User: The surface this minibinder covers on single-stranded DNA-binding protein 2 is a stretch of strands and loops, mixing nonpolar patches with arginines.

Target: MNETIVCVVGNVATRPVYRELASGASARFRLAVTSRYWDREKSEWKDGHTNFFTVWANRALATNVGASLSVGDPVVVQGRLKVRTEAREGQNWTSADIDALAVGHDLSRGTSAFRRPSAKDGEAGVSPAARPEPNWETEPGSQPSVEHQPQPEPAGVT

Starting binder: QEEEELLREMRRENPEEFRGMARFWRSYFRGQLKDVENEEEFQAMKEGEMAFLRRFFAESGYSDEEIAALMELLRQMFIEVYEEKQ

Modelled complex:
Amino acid sequence: MNETIVCVVGNVATRPVYRELASGASARFRLAVTSRYWDREKSEWKDGHTNFFTVWANRALATNVGASLSVGDPVVVQGRLKVRTEAREGQNWTSADIDALAVGHDLSRGTSAFRRPSAKDGEAGVSPAARPEPNWETEPGSQPSVEHQPQPEPAGVT
Amino acid sequence: QEEEELLREMRRENPEEFRGMARFWRSYFRGQLKDVENEEEFQAMKEGEMAFLRRFFAESGYSDEEIAALMELLRQMFIEVYEEKQ
Repeated sequence: MNETIVCVVGNVATRPVYRELASGASARFRLAVTSRYWDREKSEWKDGHTNFFTVWANRALATNVGASLSVGDPVVVQGRLKVRTEAREGQNWTSADIDALAVGHDLSRGTSAFRRPSAKDGEAGVSPAARPEPNWETEPGSQPSVEHQPQPEPAGVT
Repeated sequence: QEEEELLREMRRENPEEFRGMARFWRSYFRGQLKDVENEEEFQAMKEGEMAFLRRFFAESGYSDEEIAALMELLRQMFIEVYEEKQ
């Protein structure tokens, strides 16, 4: 009951690596989380320390992480944190592991091309008028982006 | 060298992914170098960071060939970031 649940924001530091475990497919990657602070003397944001986490993903999340994340990508990770210190090769090595529940691109830092799974689920192909669209016209602080969804761009060799 | 060929292949295969990786590591190095004031501190920091990153990638599932290529790229990038601060 005393699990540490975290939501961390950072950058993918290594390419996801896949492994077959007894419990199914697993993937892991390293995540860099750098604190930021305002430097009053120079009137600018500066980077503080960087924590490295190992993020573990299982089953479908493992596959989707591998298909979606590249080194450097800004991400949000929610999951269970475990911290461990080991002596390795004459050094103390502290590792912080996150068993991920969710991983997503941090859209405050850029865009992401979302692809639905191949199976059609969730909506069951029904979209009756009983499901009204949000009306964004009465709140002029935002514009709907639905009509200008980016098309997937081909990898450009042609 | 095989390292240079691997780096060229990585860049050609997915140029935007390669640029994102480069942007991330340059940003990381700027943070590591922010308080470095002289050549002696720079050389000590460079040695420590390169040793750390070599182990970091080895423990992250990279092959020896990939590590050698990445470390060459990242060493040059570390130097470039320091020179930009001058």

How do they meet?

Reply: In binder helix 2, F24 lies against target N11, A13, A32 and G72, and Y28 against T50 and F52. From helix 3, binder F56, F57 and S60 gather around target T14, while binder Y62 and E66 engage target R15. All structures here, and all verdicts on whether a substitution helps binding, are computed rather than measured.

User: What do G20I, F56E, S60W and E66Q do in the first round?

Reply: Predicted binding is far weaker, and no reliable pose emerges. Binder F56 had rested on target A13, T14, R30 and F52, S60 had hydrogen-bonded to R30, and E66 had paired with R15. Burying a charge or crowding that region could be responsible, but the effects cannot be separated.

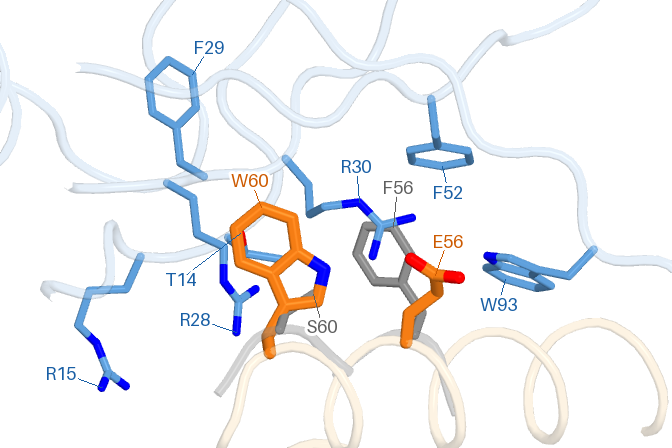
S60W and F56E laid onto the earlier pose, with old side chains gray, new ones orange and target residues, including T14, R30 and F52, blue. Throughout, dashed lines are the polar contacts of just the one model drawn; a bond that most other predictions lack is treated as absent in the text.

User: What about R55T with F57V?

Reply: The variant ranks lower. Binder R55 had only grazed target E89, whereas F57 had leaned on target T14, and neither replacement holds a contact. Valine may be too short to reach, though contacts also rearrange elsewhere.

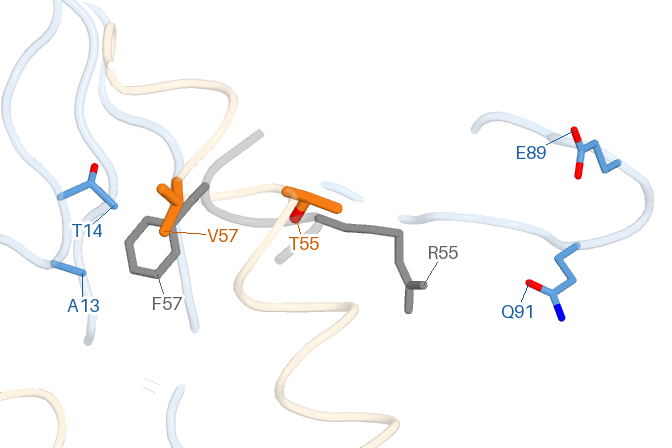
R55T and F57V near target A13, T14 and E89.

User: And G20I, Y28S, G61I and Y62A?

Reply: The modelled interaction gets much weaker, leaving the binder's placement uncertain. Binder Y28 had covered target T50 and F52, and Y62 had contacted target T14 and R15. Losing both rings probably hurts, as might replacing glycines with bulky residues.

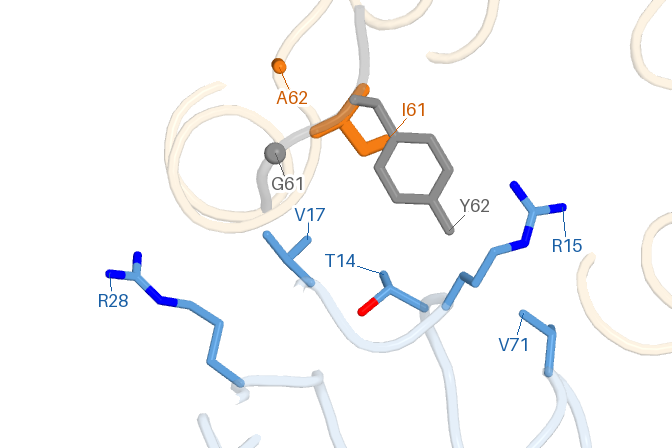
Y62A and G61I with target T14, R15, V17 and R28.

User: How do F57M and E59I fare?

Reply: They rank far lower, with no dependable pose. Beforehand, binder F57 touches target T14, and binder E59 forms a salt bridge with target R88. Isoleucine cannot make that bridge, but either substitution could be at fault.

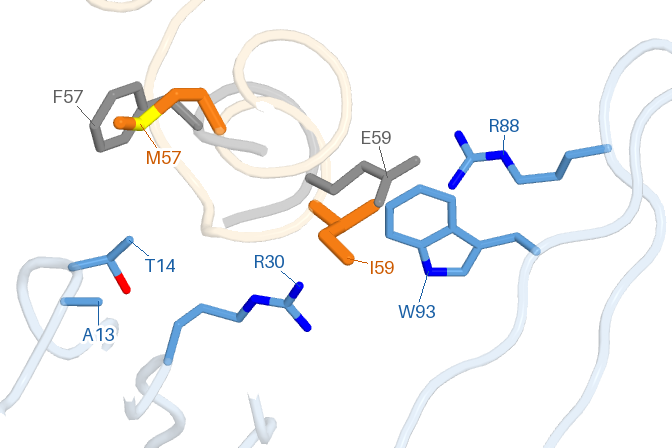
E59I and F57M with target T14, R30 and R88.

User: What does Y28F do alone?

Reply: It is predicted to weaken binding. The ring still meets target T50 and F52, so the contacts do not explain why the hydroxyl matters.

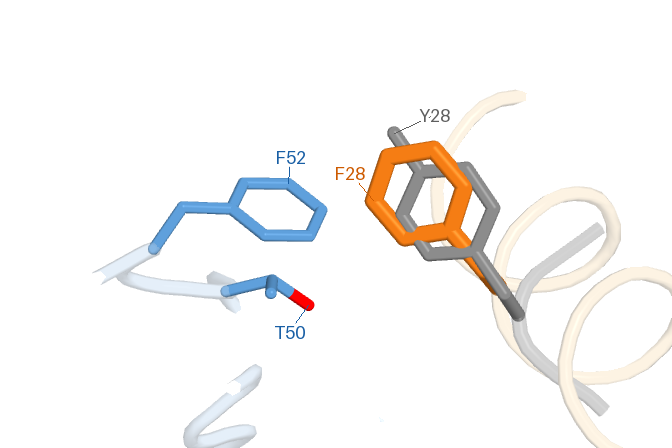
Y28F beside target T50 and F52.

User: And G31N?

Reply: Predicted binding is stronger. Glycine had no lasting contact, while asparagine rests against target D47 and hydrogen-bonds to the backbone of G48, apparently extending helix 2's hold along an exposed strand. Binder K34 also gains a hydrogen bond to the target D47 backbone. This replaces the starting binder as the best design so far.

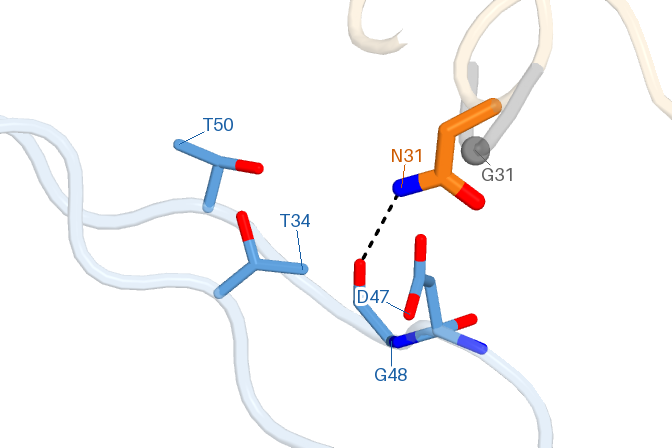
G31N with target T34, D47, G48 and T50.

User: What happens on adding L53F?

Reply: The design ranks lower. The new ring reaches target F52, where leucine had no stable contact, but binder S60 loses its packing against target T14. The extra bulk may disturb how helix 3 sits.

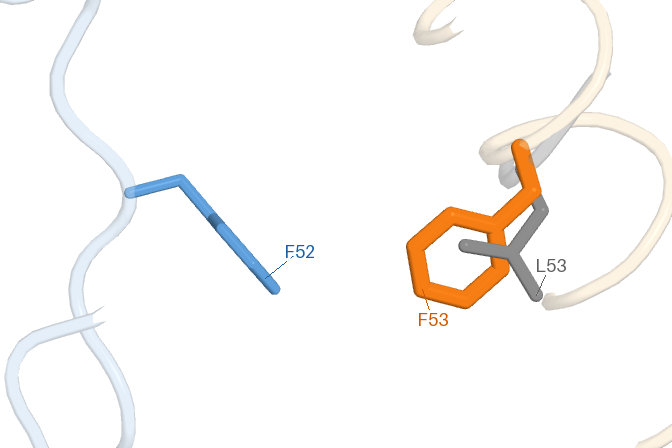
L53F beside target F52.

User: What about F56R, S60A, G61V and E66K?

Reply: Predicted binding is much weaker, and the complex has no trustworthy pose. Binder F56 had lain against target R30, and E66 had paired with target R15. Positive charges at both sites plausibly repel those arginines, although no substitution is tested alone.

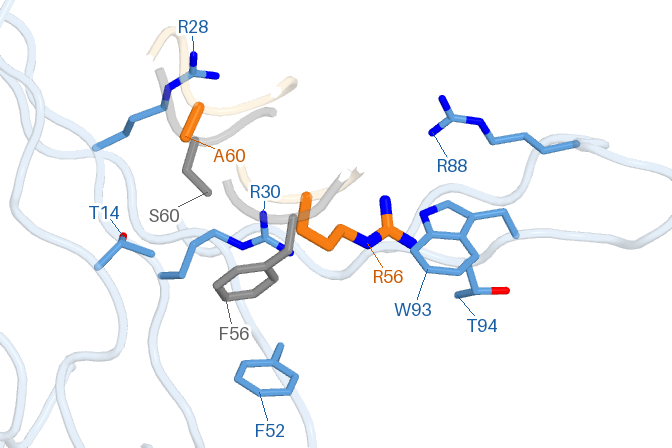
F56R and S60A laid onto the earlier pose, near target T14, R30 and F52.

User: How does a round with F56W and E59M go?

Reply: It ranks far lower. The pose shifts, with binder W56 keeping target A13, R30 and F52 but losing T14. Binder M59 touches target W93 and gives up the salt bridge to R88. Tryptophan may be too large here, and the lost charge may add to the cost.

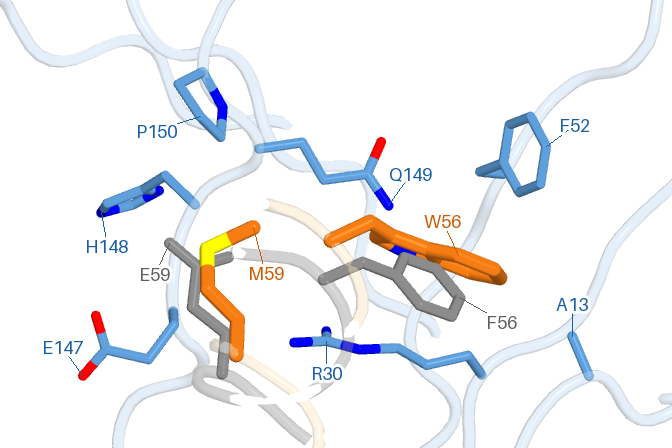
F56W and E59M with target A13, R30 and F52.

User: And F57Y?

Reply: The modelled interaction gets far weaker. Tyrosine still meets target T14, but binder E17, F24 and W25 lose their respective packing against target S70, G72 and A13, while binder R55 comes close to the like charge of target R88. The added hydroxyl seems to fit poorly, unsettling the neighboring helix.

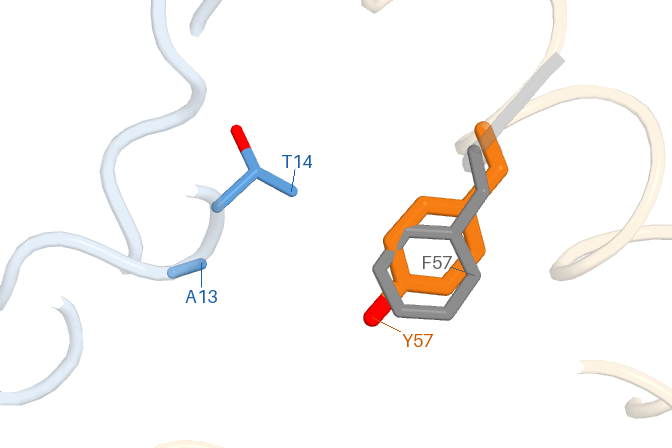
F57Y beside target A13 and T14.

User: What do E16K and F56M do?

Reply: Together they are predicted to strengthen binding, and both join G31N in the best design so far. Binder M56 keeps target T14, R30 and F52 while releasing A13. Target R30 gains a salt bridge from binder E59 and loses its hydrogen bond to binder S60. Flexible methionine may fit better, but position 16, despite making no steady contact, could contribute through charge.

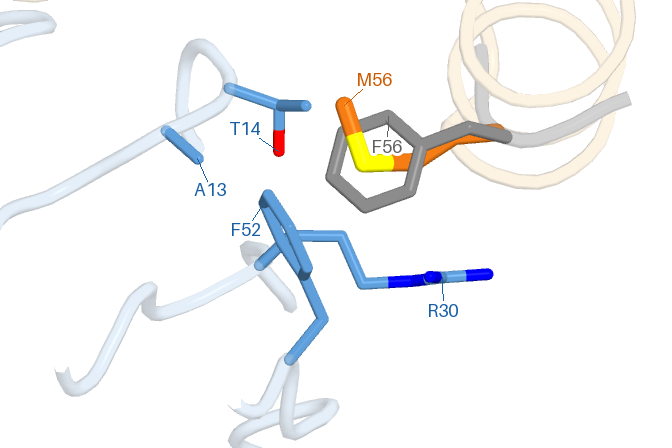
F56M with target A13, T14, R30 and F52.

User: What about W25Y, S60A, G61E and L74F?

Reply: This variant ranks higher, and all four substitutions are carried forward. Where glycine had scarcely reached the target, binder E61 lies against target V17 and forms salt bridges with R19 and R28. Binder Y25 trades packing on target A13 and F52 for a hydrogen bond to the A13 backbone. Binder A60 stays on target T14, and F74 makes no regular contact. Charge pairing is a likely contributor, though it is not isolated.

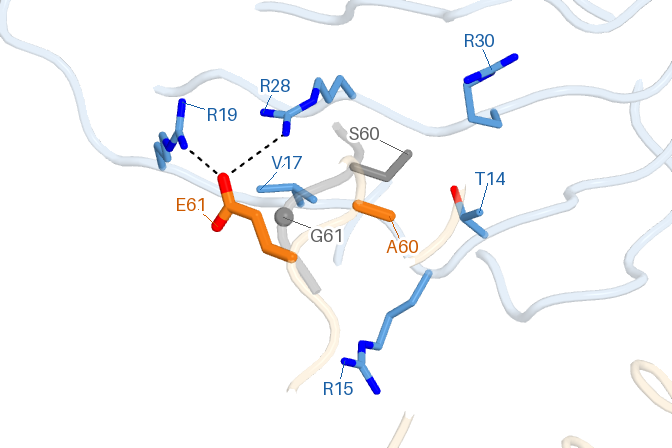
S60A and G61E with target T14, V17, R19 and R28.

User: And F52I with R55Q?

Reply: Predicted binding is about the same, so neither is kept. Binder F52 had touched the target's own F52, and binder R55 had rested on target W93. Both contacts disappear, suggesting that they contribute little.

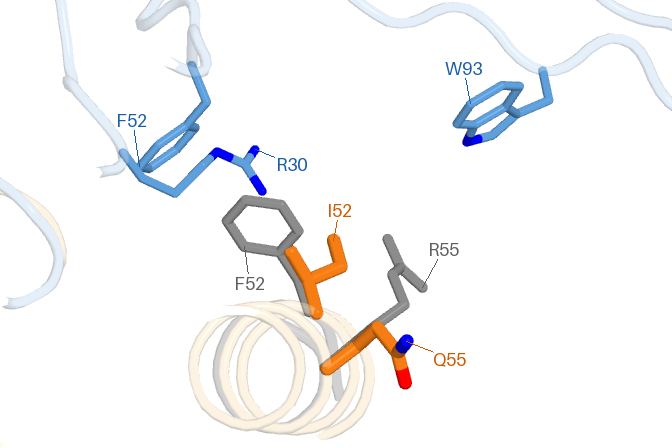
F52I and R55Q near target R30, F52 and W93.

User: How do E17S and A60S fare?

Reply: The modelled interaction gets weaker. Binder S60 adds a hydrogen bond to target T14, but S17 only brushes target S70, which glutamate had packed against. The shorter reach at 17 or the cost of burying a hydroxyl at 60 might outweigh the new bond.

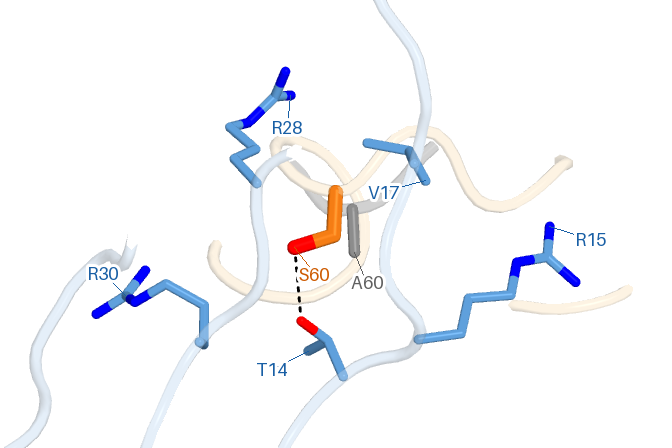
A60S with target T14, R15 and R30.

User: What does K34R do?

Reply: The ranking is essentially unchanged, and lysine stays. Either side chain can donate the hydrogen bond to the target D47 backbone.

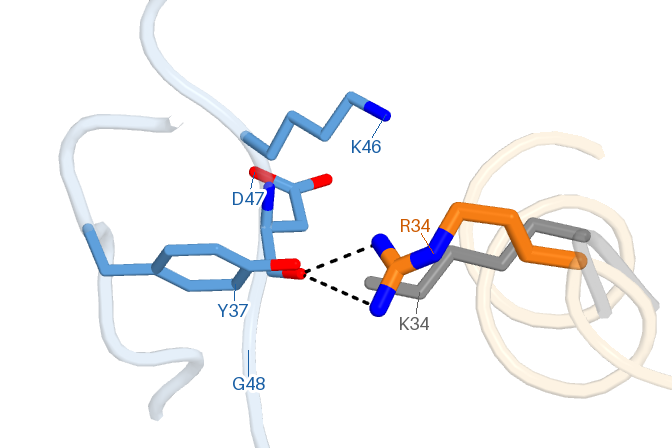
K34R near target Y37, D47 and G48.

User: And N31M, K34L, F57E and E61Q?

Reply: They are predicted to weaken binding greatly, with no clear pose remaining. Binder M31 and L34 lack the polar groups that bonded to the target G48 and D47 backbones, and Q61 lacks the charge that paired with target R19 and R28. Binder E57 puts a charge where a ring met target T14. Any of these could matter.

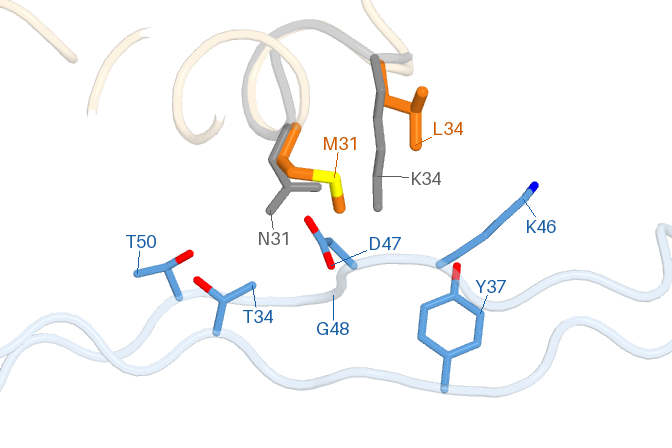
N31M and K34L laid onto the earlier pose, near target D47 and G48.

User: Which design is best overall?

Reply: The one from round twelve, which ranks far higher than the start and has a confidently predicted interface. It carries E16K, W25Y, G31N, F56M, S60A, G61E and L74F.

Its sequence: QEEEELLREMRRENPKEFRGMARFYRSYFRNQLKDVENEEEFQAMKEGEMAFLRRMFAEAEYSDEEIAALMELFRQMFIEVYEEKQ

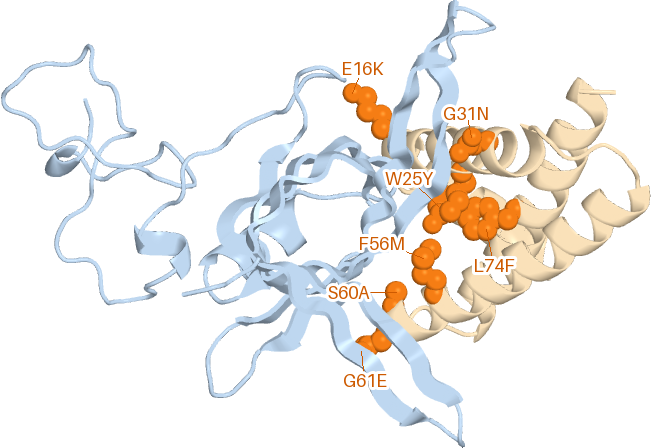
The final complex, with the target pale blue, the binder pale orange and side chains that differ from the start as orange spheres.

User: What does this target want from a binder?

Reply: The predictions favor a largely nonpolar center, with binder F24 over target A13, Y28 on target T50 and F52, and M56, F57 and a small residue at 60 around target T14. Even a hydroxyl matters, since tyrosine is preferred at 28 and phenylalanine at 57.

Around that center, they favor hydrogen-bond donors at binder 25, 31 and 34 for the target backbone, and acidic residues at binder 59, 61 and 66 facing target R30, R19, R28 and R15. Among the gains, only asparagine at 31 is shown on its own.

They disfavor extra bulk at binder 53 and, judging from combined substitutions, charge or tryptophan at 56, positive residues facing the target's arginines, and loss of the rings at binder 28, 57 and 62.